Client: The target is a secreted protein or lipoprotein from the Pseudonocardiaceae. Its sequence is: MSNIGTNRRRLHVILAGTFAMLLTGCSGENNPAPSPSSSPNLSAPSQAATSSAQDERAAVETAYTQFWVSTFHASDKPENTWHDVVAAVAVDPQLTTTLNAMQSQKQAGIKVYGDVTARIVSVQITGASAKVVDCQDGSRAGQADAKTGDRKTVGVPRNPVNADLKRDSADGRWKVAQVTFPGGTC

The starting design, a 70-residue minibinder, is: MASDHGIWIMEIEVDGEPREYGVSVIPLEDKKRFHLSVYDDENQVIKEKELDKPLSFEELKEVIRELLKE

Here is the predicted structure of the unmutated complex.
Amino acid sequence: MSNIGTNRRRLHVILAGTFAMLLTGCSGENNPAPSPSSSPNLSAPSQAATSSAQDERAAVETAYTQFWVSTFHASDKPENTWHDVVAAVAVDPQLTTTLNAMQSQKQAGIKVYGDVTARIVSVQITGASAKVVDCQDGSRAGQADAKTGDRKTVGVPRNPVNADLKRDSADGRWKVAQVTFPGGTC
Amino acid sequence: MASDHGIWIMEIEVDGEPREYGVSVIPLEDKKRFHLSVYDDENQVIKEKELDKPLSFEELKEVIRELLKE
């Protein structure tokens, strides 16, 4: 039996299905005293530096995840919006690579369905560069005929992804500079 | 159609029977040529070919069927 189609059967993936959202938040009036206005806070203790390192790692993970969230279905938008959508989350060479892939999909009459899910294995940050290793779950995503919706492929449940990110000096945000797919398993 | 998202599982009719294969189509650096790889159910590459344009699903299936005859 080909195992290609079987991986989708019993996945006990914990969906974020119930996006119970919400909202959040703000109830944190529990001690909200963060007067954001204590504006000239001069103390920059070493704890802030440690927090900064954890904050940088979280920012890198978020930027990597947001790259997929923002680009996976971006070709469904009007073509004149594509550059700005992708440039918000990617820099060259990935910016150009992603735009070219979106154009190829349009020319071939293909769209994607579903979503891929990041399962980040590691993050390494060096200055304004970072490397992310992801064992991406593509089992709920695939390609379909854009006119009919007929699904033609499905992704693999453990898809290795390597990403290089850079902090863009123009806006201070981390953005994906290159994605590669080394193959194999994870 | 080419995908730069890694390996996609595709159903291809071979000799009248549906079979599933892993397929990857990776753009080369000039973005005008693409490397096609076809995988068996043990994740081994069994056929490869360089393509000179992006293909539709039906064109890709036909290319893969011809490769599988070799």
């Amino acid at each position: 039996m080909s195992n290609i189609g079987t991986n989708r059967r019993r996945l006990h993936v914990i969906l974020a299905g119930t996006f119970a959202m919400l909202l959040t938040g703000c109830s944190g009036e529990n001690n909200p005293a963060p007067s954001p206005s204590s504006s000239p806070n001069l103390s920059a203790p070493s704890q802030a530096a440690t927090s900064s390192a954890q904050d940088e790692r979280a920012a890198v993970e978020t930027a990597y995840t947001q790259f997929w969230v923002s680009t996976f279905h971006a070709s469904d938008k009007p073509e004149n919006t594509w550059h700005d959508v992708v440039a918000a989350v990617a820099v060259d060479p990935q910016l150009t690579t992603t735009l070219n892939a979106m154009q190829s999909q349009k020319q071939a009459g293909i769209k994607v369905y579903g979503d891929v899910t990041a399962r980040i294995v590691s993050v390494q940050i060096t200055g304004a560069s970072a490397k992310v290793v992801d064992c991406q779950d593509g089992s709920r995503a695939g390609q379909a005929d854009a006119k009919t919706g007929d699904r033609k492929t499905v992704g693999v449940p453990r898809n290795p992804v390597n990403a290089d990110l850079k902090r863009d000096s123009a806006d201070g945000r981390w953005k994906v500079a290159q994605v590669t797919f080394p193959g194999g398993t994870c | 159609m080419a995908s730069d998202h890694g390996i996609w599982i595709m159903e291809i009719e071979v000799d009248g029977e549906p079979r599933e294969y892993g397929v990857s189509v990776i753009p080369l650096e000039d973005k005008k040529r693409f490397h096609l790889s076809v995988y068996d159910d043990e994740n081994q590459v069994i056929k490869e070919k360089e393509l000179d344009k992006p293909l539709s699903f039906e064109e890709l299936k036909e290319v893969i069927r011809e490769l599988l005859k070799e």

Where does it sit?

Consultant: Its first strand lies along target residues Thr153 to Val156, with other contacts around target Ile110, Gln143 and Phe181. All structures and outcomes here are computed predictions, not measurements.

Client: Round one pairs Ile9Gln with Asp41Tyr. Binder Ile9, in that strand, touches target Val154 and Val156 and pairs backbones with Val154; loop residue Asp41 has no stable contact. Does the binder hold on more or less avidly?

Consultant: Less avidly, by prediction, and no reliable pose emerges. A polar amide may suit the two valines poorly, though either mutation could be responsible. The starting design remains the incumbent, the best so far, on which each round builds.

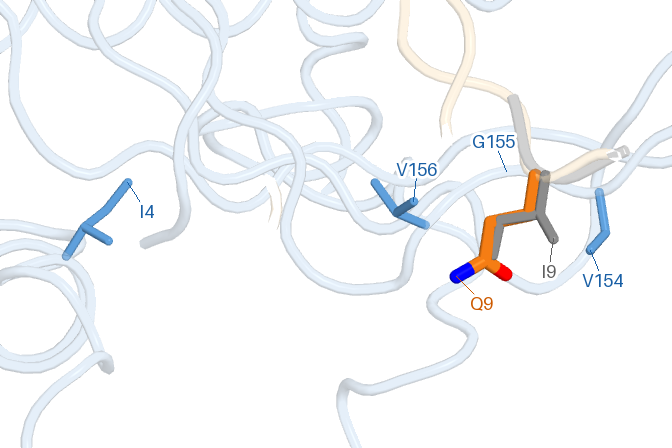
Ile9Gln near target Val154, Gly155 and Val156, with the old side chain gray, the new one orange and target residues blue. Each close-up shows one of several predicted models, with close polar atoms joined by dashes; the description keeps to bonds found in a majority of the models.

Client: Round two makes Phe57Asn and Glu58Ile in the binder's helix. Phe57 rests against target Ile110, Gln143 and Lys152, while Glu58 grazes Lys152. Is binding damaged?

Consultant: It is; predicted binding suffers, and the binder's placement becomes uncertain. Asparagine probably cannot cover the surface that the aromatic ring does, but its effect is not isolated.

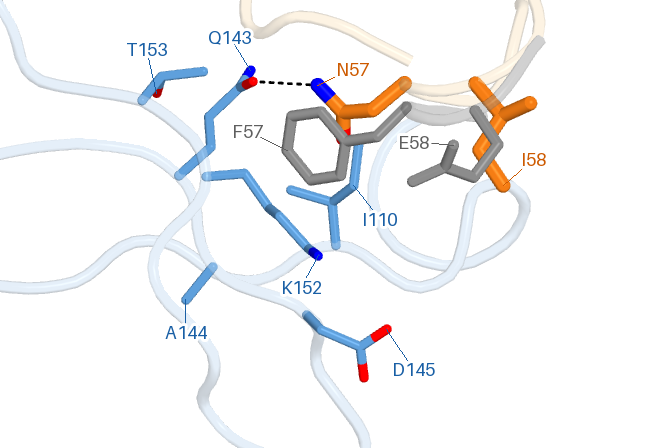
Phe57Asn and Glu58Ile beside target Ile110, Gln143 and Lys152.

Client: Round three brings Met1Asn and Asn43Gln, both in binder loops. Met1 lies against target Ile110, and Asn43 just reaches target Thr185. Does recognition improve?

Consultant: Yes, modelled recognition improves in a different pose, making this the incumbent. Asn1 has no lasting contact, while Gln43 meets target Val156 and Thr185 and hydrogen-bonds to the backbone of Arg158 and Gly184. Glutamine's extra reach plausibly helps, though the credit cannot be divided.

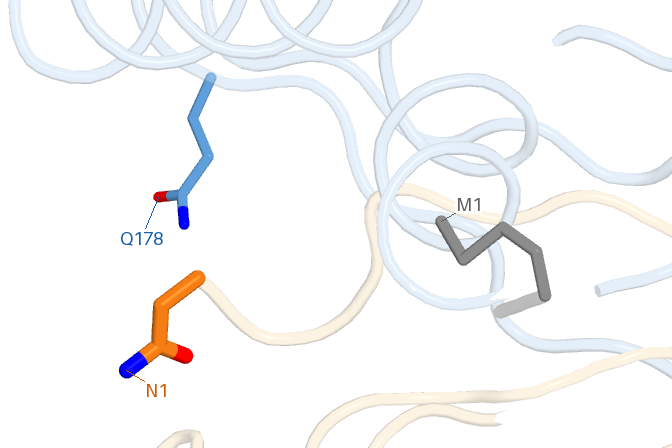
Met1Asn near target Gln178, with the old binder laid onto the new pose.

Client: Round four tries Asp4Ala and Val23Gly. Binder loop residue Asp4 contacts target Gly17; Val23, in the second strand, has no regular target partner. Is binding more or less avid?

Consultant: Far less avid, the predictions suggest, with no dependable pose. Glycine may destabilize the strand, or the lost aspartate may matter.

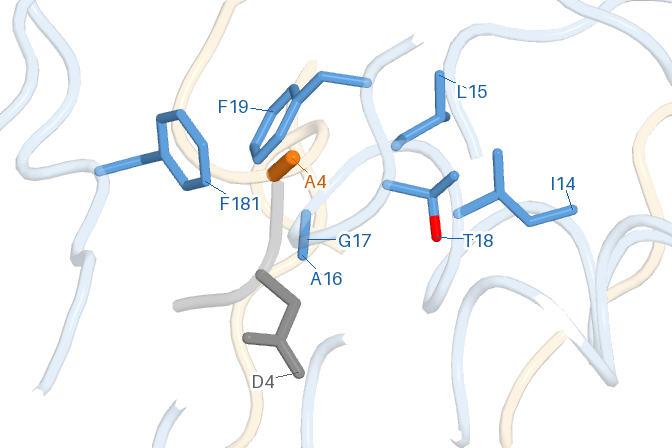
Asp4Ala laid onto the earlier pose, near target Gly17, Thr18 and Phe181.

Client: Round five is Lys31Gln alone. This binder loop lysine hydrogen-bonds to target Thr97 in the starting design but has no steady partner in the incumbent. Does the mutation harm binding?

Consultant: It doesn't; predicted binding improves, and Gln31 is carried forward. It makes no steady contact either, but the pose shifts and binder Ile26 meets target Phe181. The benefit appears indirect.

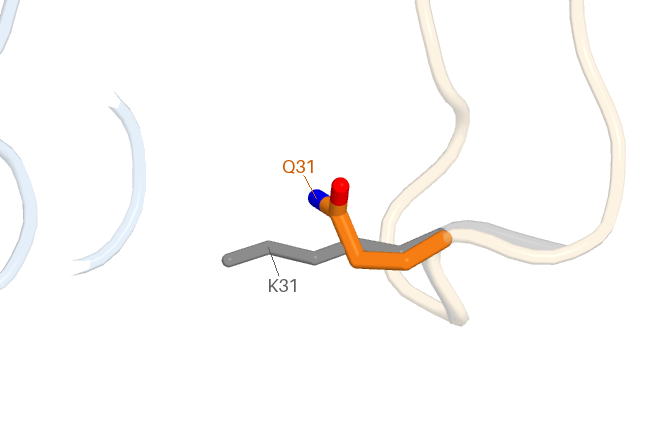
Lys31Gln, with the old binder laid onto the new pose and no target residue close enough to draw.

Client: Round six is Ile7Thr, in the first strand. Binder Ile7 sits against target Val156 and Gly183, with a backbone hydrogen bond to Asn159. Is the target recognized better?

Consultant: No, computed recognition worsens greatly. Thr7 keeps Val156 and the Asn159 bond but loses Gly183. The pose shifts, and binder Gln43 loses Val156 and its bonds to Arg158 and Gly184. Isoleucine's larger, nonpolar side chain probably seats this whole region.

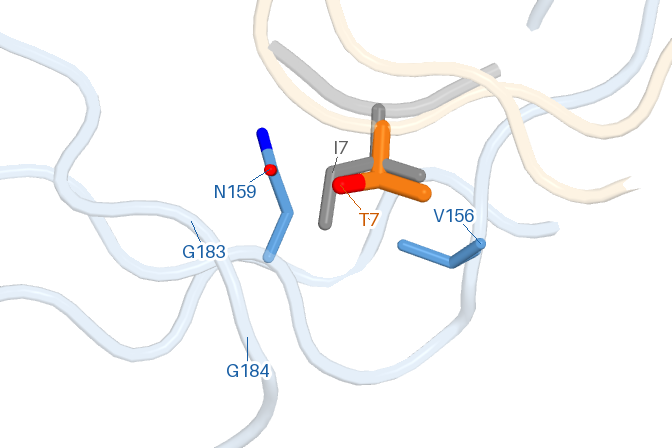
Ile7Thr among target Val156, Asn159, Gly183 and Gly184.

Client: Round seven changes the binder's opening loop with Asn1Gln and Ser3Ala. Asn1 now brushes target Ile110 and Gln143, and Ser3 brushes target Ala101. Does avidity rise or fall?

Consultant: It is predicted to fall steeply, leaving no trustworthy pose. Such faint contacts do not explain so large a loss.

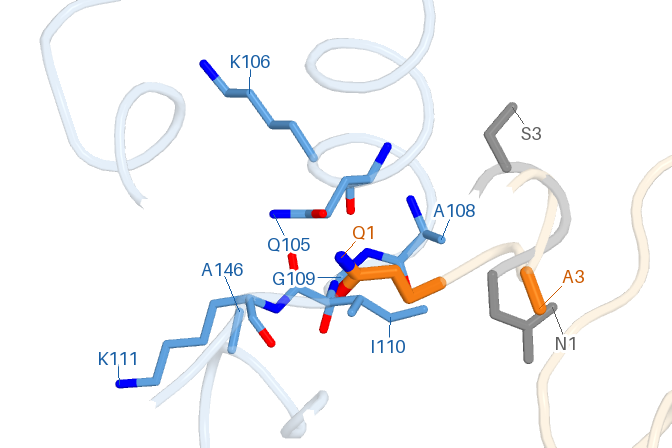
Asn1Gln and Ser3Ala laid onto the earlier pose, near target Gln105, Ala108 and Ile110.

Client: Round eight combines Asp4Asn and Gln43Asn. Binder Asp4 skims target Phe181; Gln43 touches target Val156 and bonds to the backbone of Arg158 and Gly184. Is binding impaired?

Consultant: It is; modelled binding suffers. Asn4 skims target Phe72 and Phe181, and Asn43 only grazes Thr185. In the shifted pose, binder Ile7 loses Asn159 and Gly183, and Ile26 loses Phe181. The shorter amide at 43 likely cannot reach the target backbone, although it is not tested alone.

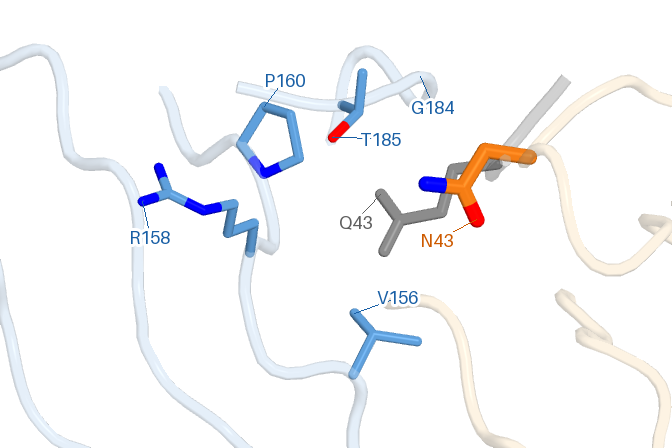
Gln43Asn beside target Val156, Arg158, Gly184 and Thr185.

Client: Round nine has Asn1Tyr and Ile7Glu. Binder Asn1 lightly touches target Ile110 and Gln143, while Ile7 engages Val156, Gly183 and Asn159. Do they confer better recognition?

Consultant: No, predicted recognition is far worse, with no convincing placement. A charge against target Val156 is probably costly, consistent with the threonine result, but the tyrosine may contribute.

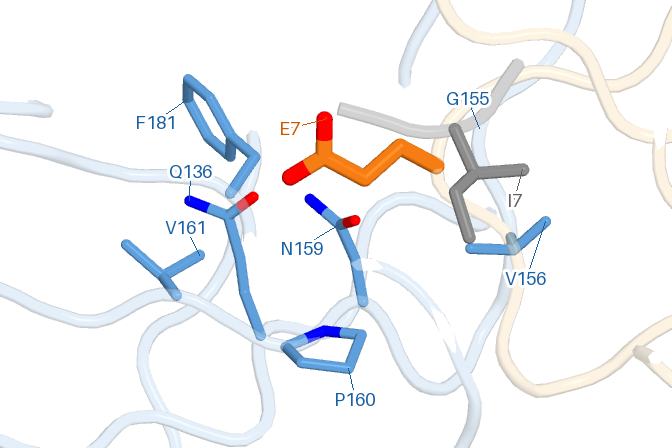
Ile7Glu laid onto the earlier pose, near target Val156, Asn159 and Phe181.

Client: Round ten pairs Asn1Asp with Phe57Leu. Binder Asn1 has those same light contacts, and Phe57 covers target Ile110, Gln143, Lys152 and Thr153. More avid or less?

Consultant: Much less, as computed. Asp1 grazes target Ala108, Ile110 and Gln143, and Leu57 keeps all the ring's partners except Thr153. The pose moves, costing binder Ile7 and Gln43 contacts. Leucine may be too small, or the new charge may be unwelcome.

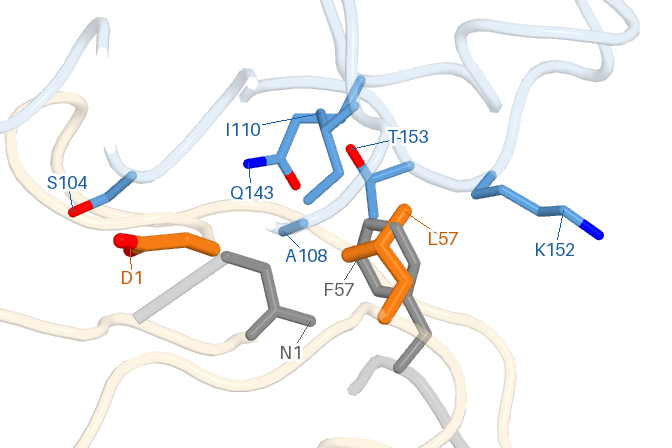
Phe57Leu and Asn1Asp near target Ile110, Gln143, Lys152 and Thr153.

Client: Round eleven makes His5Tyr and Ile26Gln. Binder loop residue His5 has a backbone hydrogen bond to target Asn159; Ile26, in the second strand, leans on target Phe181. Does binding suffer?

Consultant: It doesn't; predicted binding is about level, and the incumbent stays. Tyr5 loses the bond and only brushes Phe181, while Gln26 touches Phe181 and hydrogen-bonds to its backbone. Loss and gain may cancel.

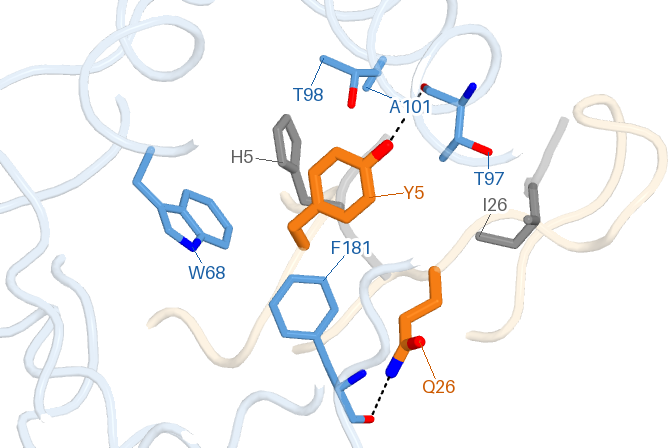
His5Tyr and Ile26Gln near target Trp68, Thr97 and Phe181.

Client: Round twelve is Ser3Val alone, at a binder residue that scarcely reaches target Ala101. Does it improve recognition?

Consultant: No, modelled recognition worsens sharply, and no pose is credible. The contacts don't explain it. Since alanine here also belongs to a much poorer variant, serine may support the loop's shape.

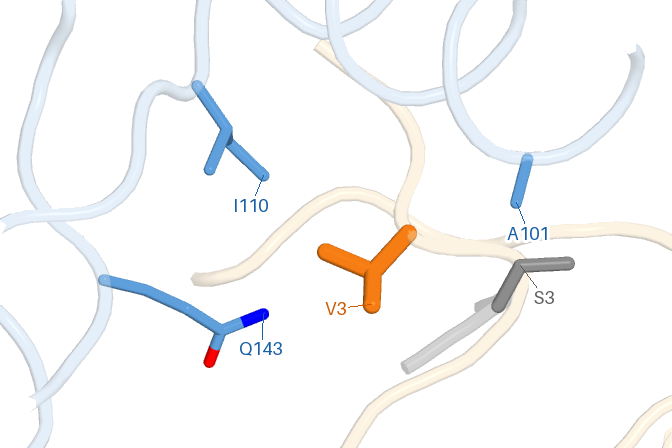
Ser3Val laid onto the earlier pose, near target Ala101, Ile110 and Gln143.

Client: Round thirteen combines Asp4Asn with Pro27Leu. Binder Asp4 skims target Phe181; Pro27, in the second strand, has no persistent contact. Does this bind more or less avidly?

Consultant: More avidly, by prediction, so both mutations enter the incumbent. Asn4 settles against Phe181, and Leu27 against target Thr97 and Asn100. As the pose shifts, binder Ile7 pairs backbones with target Val156, Trp8 reaches target Phe72, and Gln31 reaches target Thr96. Some contacts go, including Ile7's with Gly183 and Phe57's with Thr153. Leucine plausibly adds packing against the target helix, but neither mutation is tested alone.

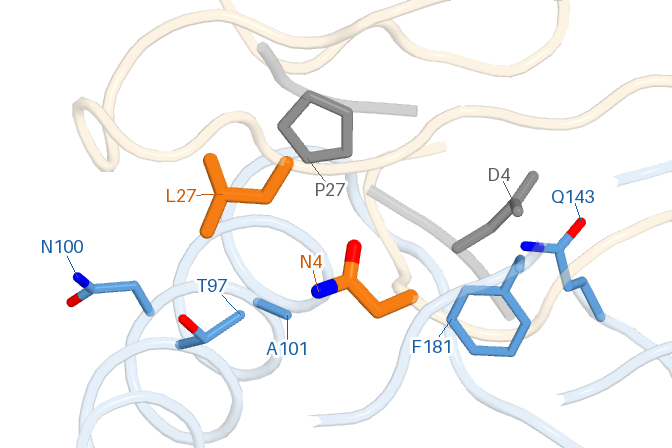
Asp4Asn and Pro27Leu near target Thr97, Asn100 and Phe181.

Client: Round fourteen is Ile26Leu, where the binder meets target Phe181. Is there any damage to binding?

Consultant: No; computed binding is stable, and the incumbent keeps isoleucine. Leucine meets the same ring, suggesting that the exact side-chain shape matters little here.

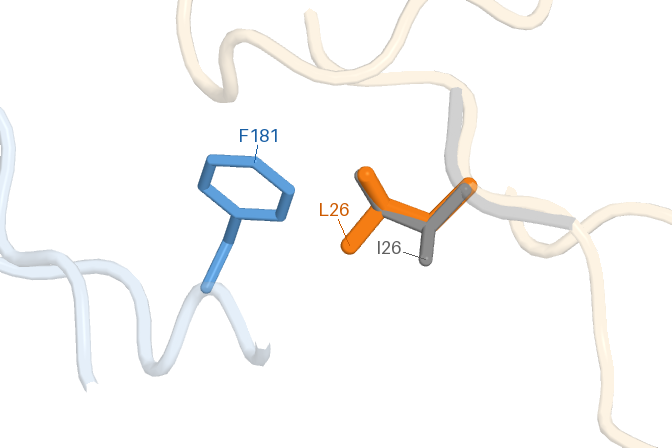
Ile26Leu beside target Phe181.

Client: Round fifteen brings His5Met and Trp8Asn. Binder His5 now touches target Trp68 and Phe72 and bonds to Asn159. Trp8, in the first strand, spans target Phe72, Gly142, Gln143, Thr153 and Gly155. Is recognition improved?

Consultant: No; predicted recognition is essentially unaffected, so the incumbent stands. Met5 keeps the backbone bond and contacts target Phe72, Ala141 and Gly142. Asn8 touches Thr153 and Val154, hydrogen-bonding to the former. Binder Ile7 regains Gly183, while Ile9 loses its packing with Val154. Methionine and the new bond may together compensate for the missing tryptophan.

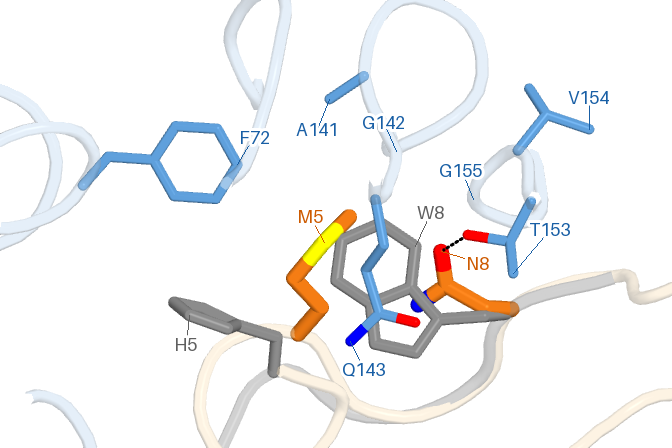
His5Met and Trp8Asn among target Phe72, Ala141, Gly142, Thr153 and Val154.

Client: Round sixteen is Ala2Arg. Binder Ala2, in the opening loop, grazes target Ala101, Ser104 and Gln105. Is binding more or less avid afterward?

Consultant: Less avid, as modelled. Arg2 finds no steady partner and the pose shifts. Binder His5 loses Trp68 and its Asn159 bond, and Ile7 loses its backbone pairing with Val156. The long, charged side chain may not fit beside the target helix.

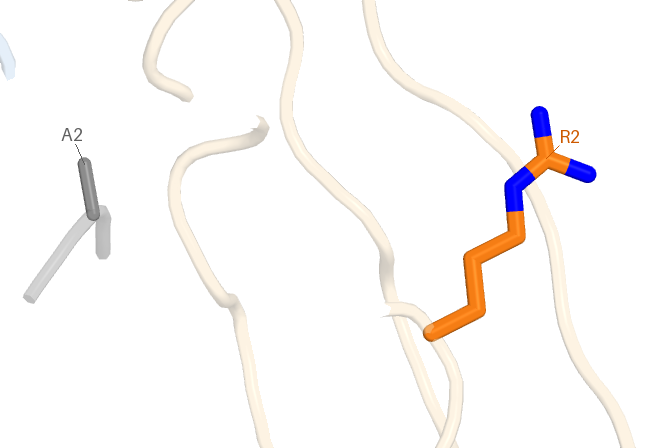
Ala2Arg, with the old binder laid onto the new pose and no target residue near enough to draw.

Client: Round seventeen makes Asn4Glu and Phe34Met. Binder Asn4 rests on target Phe181, and Phe34, in the third strand, on target Ser104. Do these hurt binding?

Consultant: They do; predicted binding suffers. The pose shifts, Glu4 contacts target Ala101 instead, and Met34 has no stable contact. Losing either original contact could account for it.

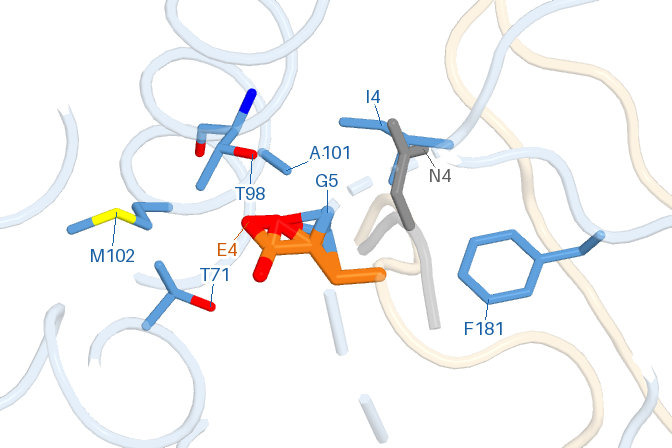
Asn4Glu near target Thr98, Ala101 and Phe181.

Client: Which design is best overall?

Consultant: The incumbent from round thirteen, carrying Met1Asn, Asp4Asn, Pro27Leu, Lys31Gln and Asn43Gln. It is predicted to bind far better than the start, with a confidently modelled interface. Its sequence is: NASNHGIWIMEIEVDGEPREYGVSVILLEDQKRFHLSVYDDEQQVIKEKELDKPLSFEELKEVIRELLKE

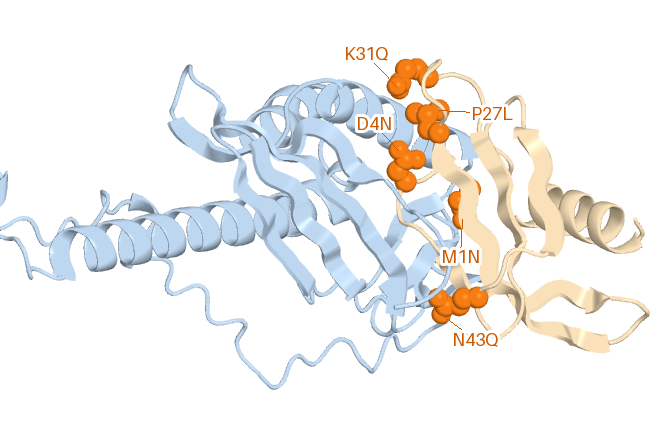
The final complex, with the target pale blue, the binder pale orange and side chains that differ from the start as orange spheres.

Client: What does this target want from a binder?

Consultant: The predictions favor a strand that pairs backbones with target Val154 and Val156 and covers them with nonpolar side chains, as binder Ile7 and Ile9 do. Around it, they favor a long amide at binder 43 to reach the backbone of target Arg158 and Gly184, and an aromatic ring at 57 over target Ile110, Gln143 and Lys152. Binder Leu27, Gln31 and Phe34 line the target helix from Thr96 to Ser104, while Asn4 and Ile26 meet target Phe181. Several of these preferences rest on paired mutations and remain tentative.

Binder position 26 tolerates leucine, and positions 5 and 8 can change together to methionine and asparagine. The predictions disfavor polar or charged residues at 7, a shorter side chain at 43, smaller ones at 57, arginine at 2, and replacing Ser3, however slight its contact looks.